A lysine on a loop, with a glutamate close by on the adjoining strand, marks this site on a DUF3781 domain-containing protein from Leuconostoc. The binder is a nanobody, numbered sequentially along its chain. Every structure and binding outcome here is a computed prediction, with no affinity measurement behind it.

Target sequence: MTHELLKVIQSRVCYTDSVYQRVNKKLSRDMSPAQIEALVQRVLNNELTSILCQGKNYYIEDKIEDVVLTINRNNYRLITINKLQRTTK

Starting nanobody: QVQLQESGGGLVQAGGSLRLSCKASGITFSDLSTTWYRQAPGKERELVALINRDGATYTVDSVKGRFTISRDNVQNTVYLEMNNLKPEDTAVYYCNADRFLLGLDYWGQGTQVTVSS

The target's Lys63 meets the nanobody's Ser33 and Asp98. CDR2 covers the target's Leu48 and Ile64, CDR3 lies across the strands around its Leu52 and Tyr59, and CDR3 and the framework hold its tail from Arg86 to Lys89. Each variant is compared with the reference, the best design so far, initially this one. All edits are in the nanobody.

Ala56Trp + Phe100Arg + Asp105Arg is predicted to bind worse, and cannot be placed with confidence. In CDR3, Phe100 had packed on the target's Ser50, Ile51, Leu52 and Glu61, while Asp105 hydrogen-bonded to Thr87. Arginines may suit neither a partly greasy patch nor a basic tail, though the bulk added in CDR2 could also matter.

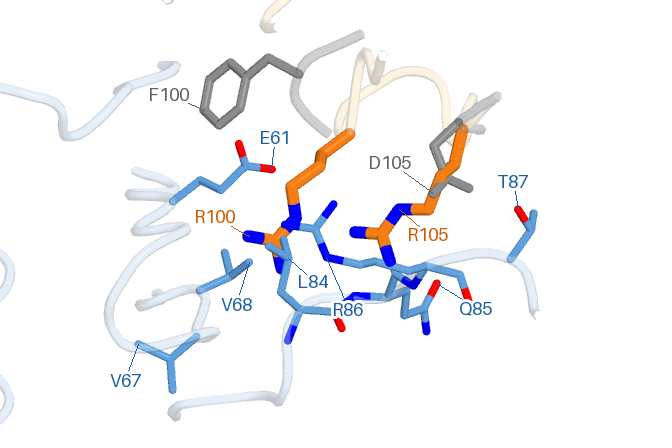
Phe100Arg and Asp105Arg laid onto the earlier pose near the target's Glu61, Arg86 and Thr87, with old side chains gray, new ones orange and target residues blue. These views use one predicted model apiece and draw its polar contacts as dashes; some don't hold up in repeat predictions, and the text doesn't count them.

Gly103Tyr + Asp105Gly is predicted to weaken binding, leaving the pose uncertain. Gly103 had no steady contact, so losing Asp105's hydrogen bonds to the target's Thr87 is a plausible cause, but moving a glycine could also reshape CDR3.

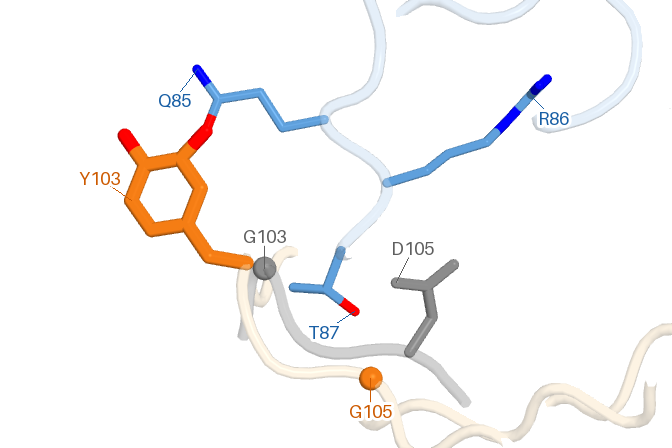
Gly103Tyr and Asp105Gly by the target's Gln85, Arg86 and Thr87.

Ser33Arg + Thr57Ile + Phe100Arg is inferior by the score, with no dependable pose. Thr57 only grazed the target's Leu48. The likelier problems are the loss of Phe100's ring and a positive charge in CDR1 where Ser33 hydrogen-bonded to the target's Lys63.

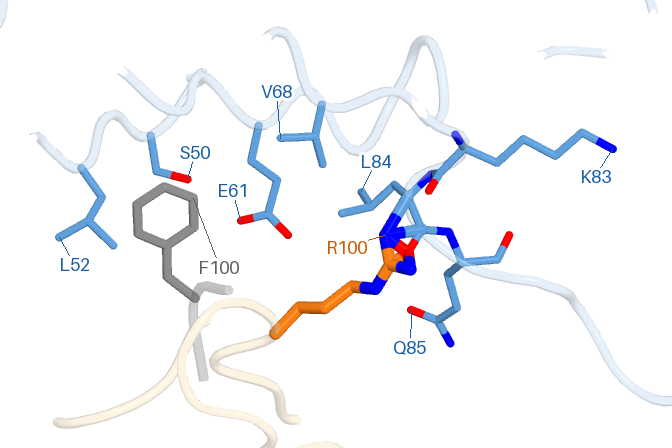
Phe100Arg near the target's Ser50, Leu52 and Glu61.

Asn52Lys + Tyr58Ile is predicted to diminish binding, and the placement becomes unreliable. In CDR2, Asn52 brushed the target's Leu48 and Tyr58 packed on Leu48 and Ile64. These nonpolar side chains may favor a flat ring and offer little to a lysine.

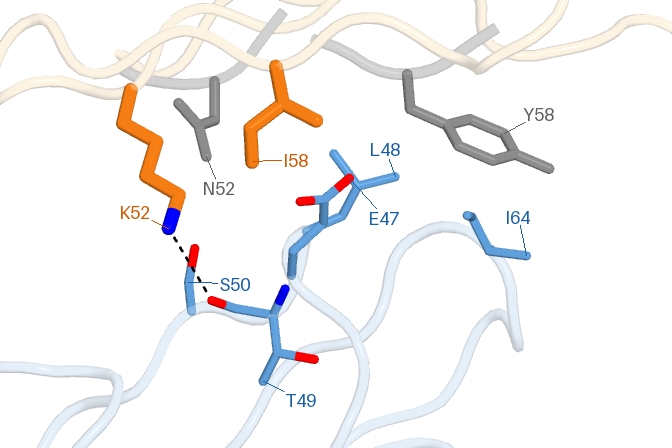
Asn52Lys and Tyr58Ile beside the target's Leu48 and Ile64.

Phe100Trp + Leu101Tyr is predicted to bind about as well as the reference. The pose shifts, with Trp100 on the target's Tyr59, Glu61, Val68 and Leu84. Tyr101 keeps Leu52 but gives up Tyr59 and Val68. Asp105 gains a salt bridge to Arg86 while Ser33 and Tyr37 lose hydrogen bonds, so gains and losses may cancel.

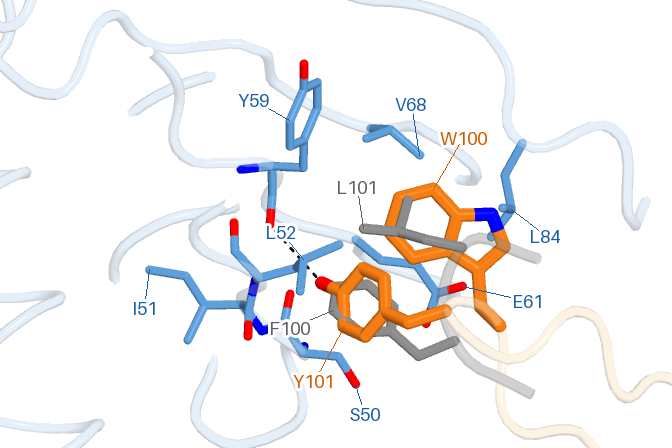
Phe100Trp and Leu101Tyr among the target's Leu52, Tyr59, Val68 and Leu84.

Tyr58Phe + Asp98Asn is predicted to be harmful, and yields no convincing complex. Phenylalanine keeps the ring that lay on the target's Leu48 and Ile64, whereas asparagine cannot make Asp98's salt bridge to Lys63. I suspect the lost charge, although the missing hydroxyl may contribute.

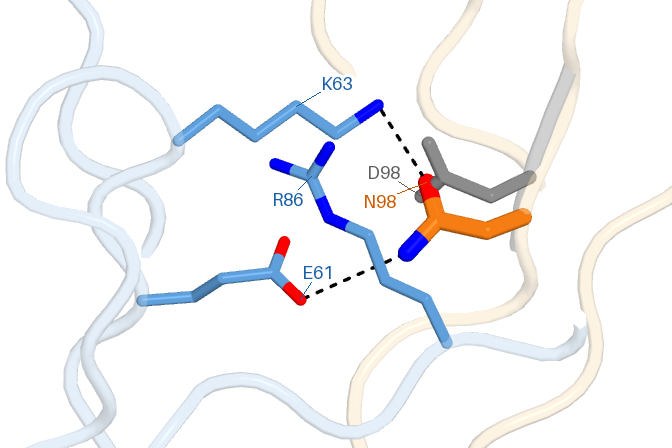
Asp98Asn near the target's Glu61, Lys63 and Arg86.

With Asp98Ala + Asp105Leu, the nanobody is predicted to bind worse, and its position is again in doubt. The edits remove the carboxylates that met the target's Lys63 and Thr87, probably a poor trade on so basic a surface.

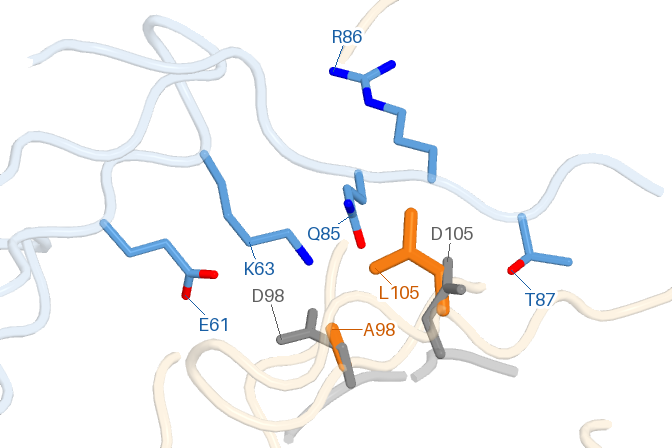
Asp98Ala and Asp105Leu by the target's Lys63, Arg86 and Thr87.

Tyr58His + Phe100Ile + Gly103Glu leaves predicted binding essentially unchanged. His58 still covers the target's Leu48 and Ile64, Ile100 packs on Glu61, Leu84 and Arg86, and Glu103 just reaches Thr87. The nanobody's Thr35 replaces Ser33 at Lys63, and Asp105 swaps Thr87 for a salt bridge to Arg86.

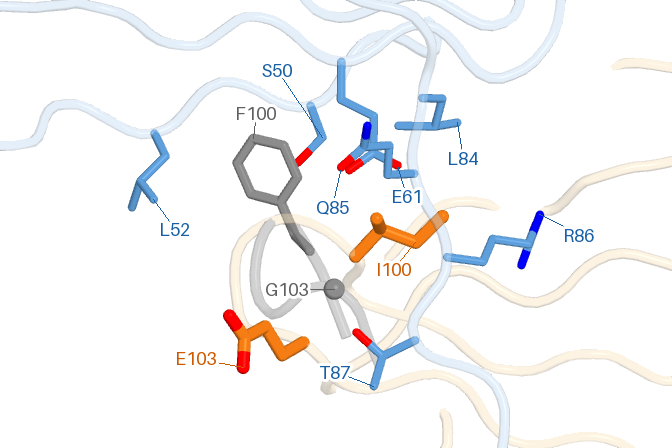
Phe100Ile and Gly103Glu near the target's Glu61, Leu84, Arg86 and Thr87.

Ser33Pro + Tyr58Ser + Gly103Thr is predicted to weaken binding, with no trustworthy pose. Proline lacks the hydroxyl that met the target's Lys63, and serine is probably too small to cover Leu48 and Ile64. The new proline and threonine may also constrain their loops.

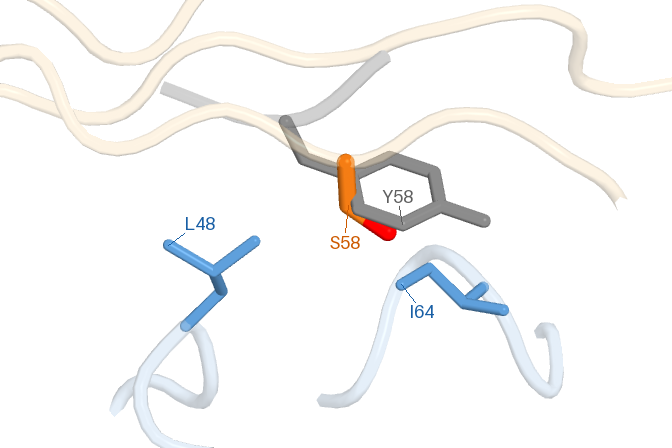
Tyr58Ser opposite the target's Leu48 and Ile64.

Tyr58Thr + Asp98Tyr + Leu101Phe scores as inferior, and the model cannot settle on a placement. It removes both the ring over the target's Leu48 and the salt bridge to Lys63, and enlarges a side chain packed against Leu52, Tyr59 and Val68. The effects cannot be separated.

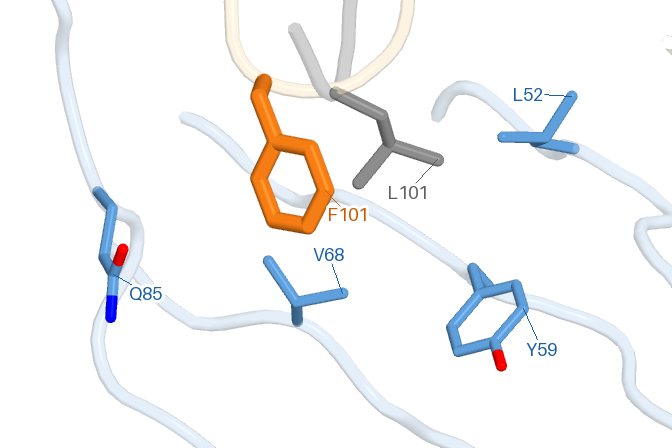
Leu101Phe by the target's Leu52, Tyr59 and Val68.

Thr57Trp + Phe100Met is predicted to be harmless but no help. Trp57, like the threonine, hardly meets the target's Leu48. Met100 keeps Ser50 and Glu61 but loses Ile51 and Leu52, suggesting that a flexible nonpolar chain can stand in for the ring. Elsewhere, framework Leu47 gains packing on Lys63 and Asn96 loses its hydrogen bond to Arg86.

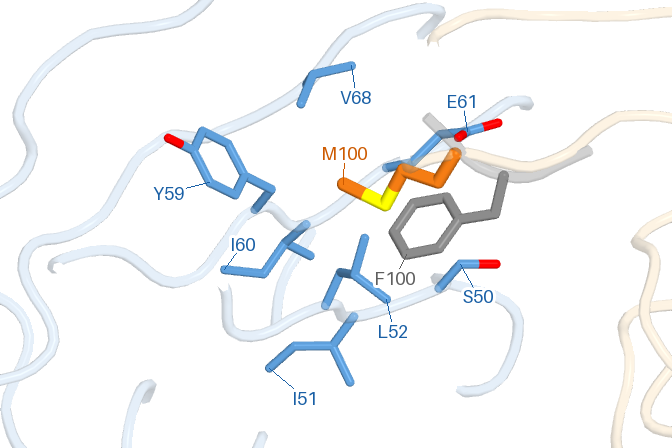
Phe100Met near the target's Ser50, Leu52 and Glu61.

Phe29Leu + Ser33Asp is predicted to bind far better and becomes the reference. Asp33 turns a hydrogen bond with the target's Lys63 into a salt bridge, joining Asp98 at that lysine. The pose shifts: framework Arg45 hydrogen-bonds to the backbone of Arg86, framework Leu47 packs on Lys63, and Phe100 leaves Ser50, Ile51 and Leu52 for Leu84. Position 29 has no steady contact before or after, so the new charge pair is the natural explanation, though it is not tested alone.

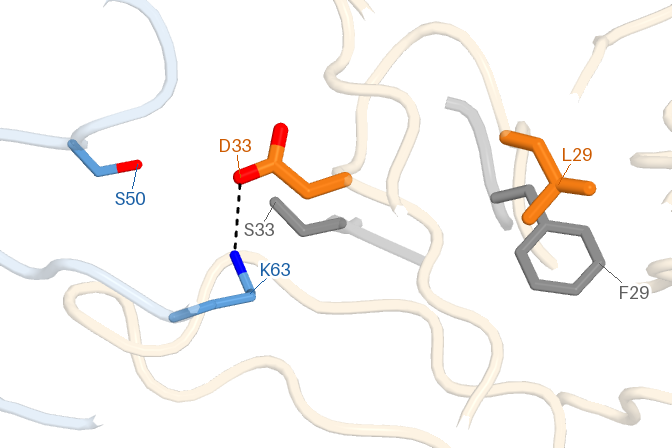
Ser33Asp and Phe29Leu with the target's Ser50 and Lys63.

Leu101Ala + Leu102Met is predicted to boost binding, and both edits are carried forward. Leu101 had spread over the target's Ser50, Ile51, Leu52, Tyr59 and Glu61, whereas alanine only skims Ile51 and Leu52. Met102 gives up the leucine's contact with Leu52. Meanwhile Phe100 moves from Leu84 onto Ser50, Leu52 and Tyr59, so trimming its neighbor may make room for the ring.

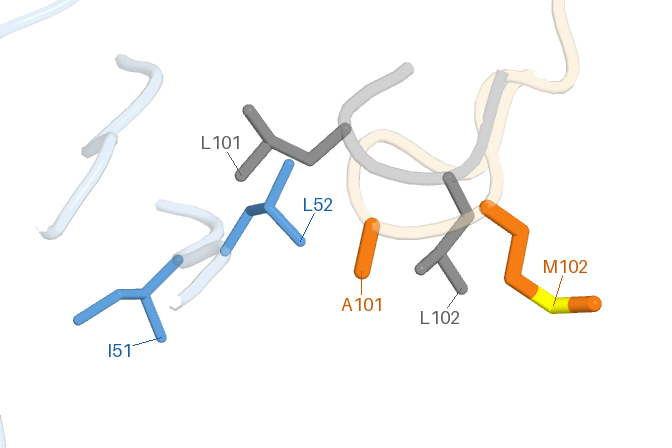
Leu101Ala and Leu102Met by the target's Ile51 and Leu52, with the old binder laid onto the new pose.

Leu50Ile + Gly103Arg makes no appreciable difference to predicted binding, and the reference stands. In CDR2, Ile50 packs on the target's Leu48 and Lys63 as the leucine did. Arg103 adds a hydrogen bond to the target's Gln54, without evident benefit.

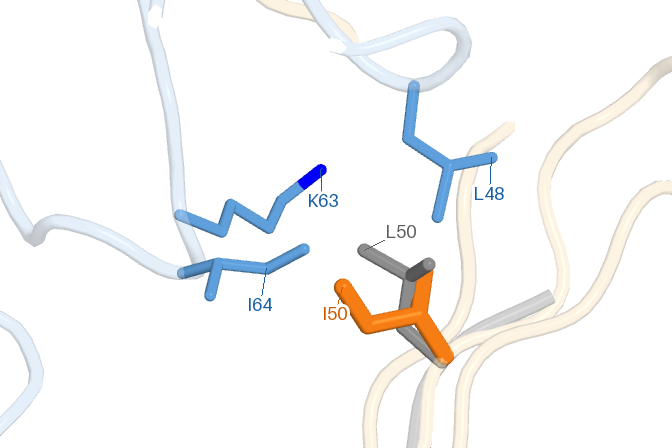
Leu50Ile against the target's Leu48, Lys63 and Ile64.

Leu50Ile + Asp54Leu + Ala56Val is predicted to strengthen binding and becomes the new reference. Ile50 keeps the same partners, and position 54 stays clear of the target. Val56 packs on the target's Glu47 and Leu48, where alanine only grazed Leu48. That fuller cover is the most visible explanation, although the edits share the credit.

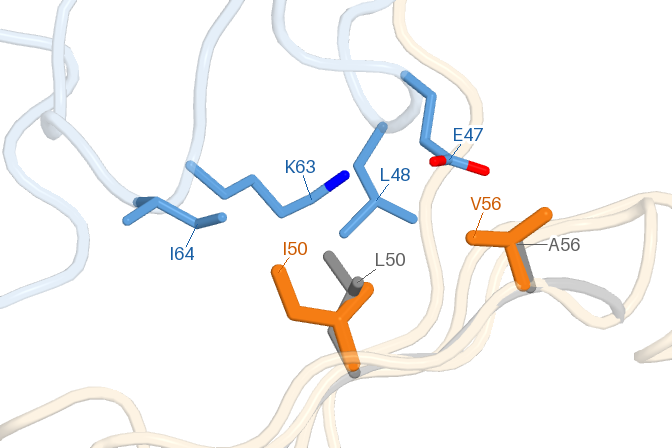
Leu50Ile and Ala56Val around the target's Glu47, Leu48 and Lys63.

Asp98Glu + Met102Leu + Gly103Arg is predicted to bind worse. In the reference, Asp98 forms salt bridges with both Lys63 and Arg86 of the target. Glu98 keeps Lys63 but loses Arg86, and remains near the like-charged Glu61. Leu102 makes no steady contact, Arg103 reaches the target's Gln54, and the nanobody's Ile50 slips off Leu48.

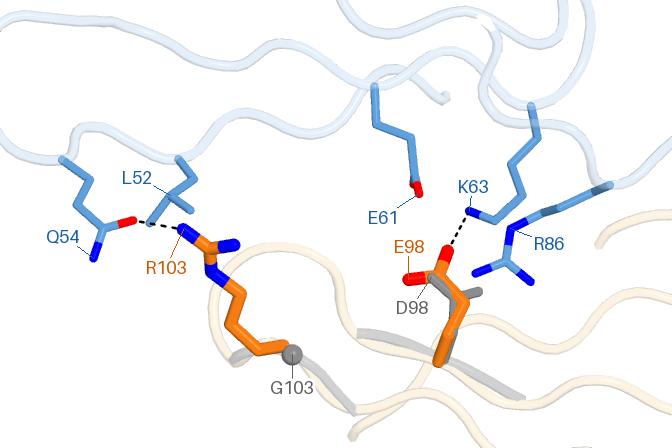
Asp98Glu and Gly103Arg with the target's Gln54, Glu61, Lys63 and Arg86.

Asp98Glu + Gly103Arg is also inferior by the score, so Met102Leu is not needed for a drop. Arg103 again hydrogen-bonds to the target's Gln54, and Glu98 again misses Arg86. Since Arg103 appeared earlier in a neutral variant, suspicion falls on the glutamate.

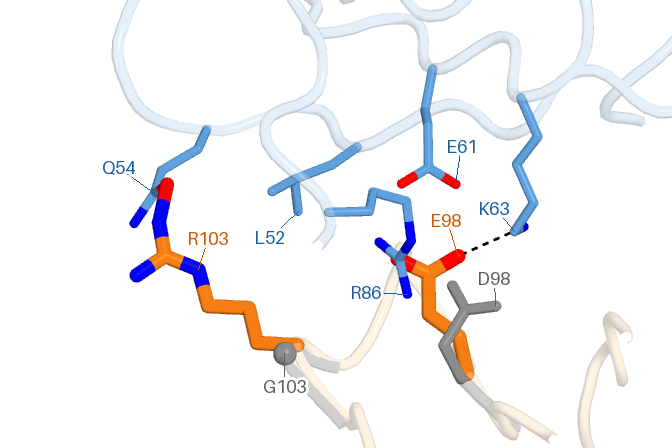
Asp98Glu and Gly103Arg near the target's Gln54, Lys63 and Arg86.

Thr28Ile + Asp98Glu is predicted to diminish binding. Position 28 in CDR1 has no steady contact as either residue, while Glu98 pairs with the target's Lys63 but not Arg86. The extra methylene seems to carry the carboxylate beyond the spot where it can serve both.

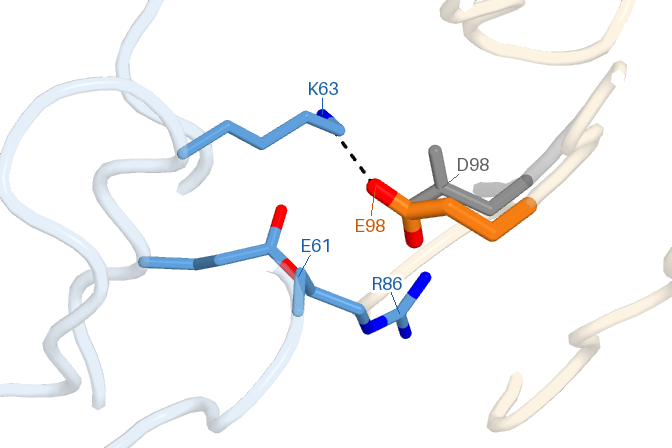
Asp98Glu by the target's Glu61, Lys63 and Arg86.

Arg53Ser + Asp98Glu is predicted to bind far worse. Glu98 loses the salt bridge to the target's Arg86, and framework Arg45 also loses its hydrogen bond to that residue's backbone. Position 53 has no steady contact either way, so the contacts only partly explain the size of the fall.

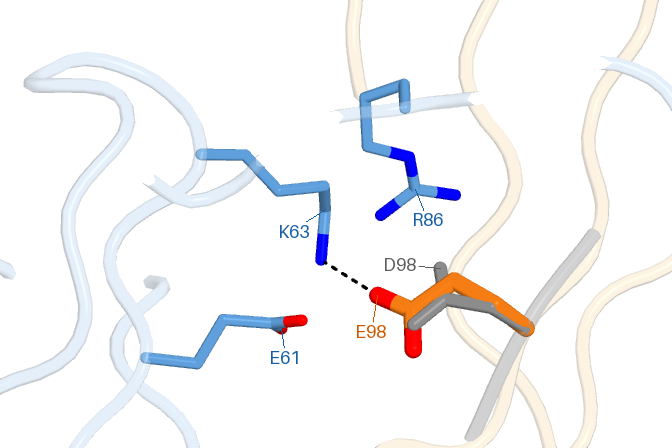
Asp98Glu near the target's Glu61, Lys63 and Arg86.

The best design overall carries Phe29Leu + Ser33Asp + Leu50Ile + Asp54Leu + Ala56Val + Leu101Ala + Leu102Met. It is predicted to bind far better than the start, with moderate confidence in the modelled interface.

Final nanobody: QVQLQESGGGLVQAGGSLRLSCKASGITLSDLDTTWYRQAPGKERELVAIINRLGVTYTVDSVKGRFTISRDNVQNTVYLEMNNLKPEDTAVYYCNADRFAMGLDYWGQGTQVTVSS

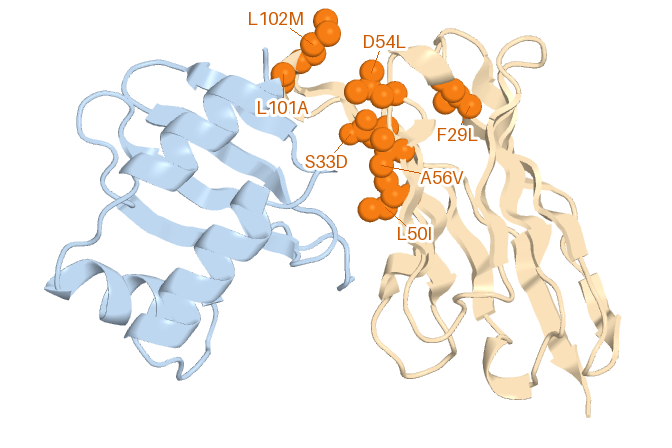
The final complex, with the target pale blue, the binder pale orange and side chains that differ from the start as orange spheres.

The predictions favor a binder that answers the target's Lys63 and Arg86 with short acidic side chains: Asp33 at the lysine, Asp105 at the arginine and Asp98 bridging both, supported by Asn96 and framework Tyr37 and Arg45. Around the target's Leu48 and Ile64, they favor compact nonpolar residues at binder positions 50 and 56 and a ring at 58. On the strands around the target's Leu52 and Tyr59, they favor Phe100 beside a small residue at 101, though other nonpolar residues at 100 were tolerated in the starting design.

They argue against replacing Asp98, even with glutamate, and against removing Asp105, putting arginine at 33 or 100, or giving up the ring at 58. These cautions rest on combined edits, and the best supported is to keep Asp98.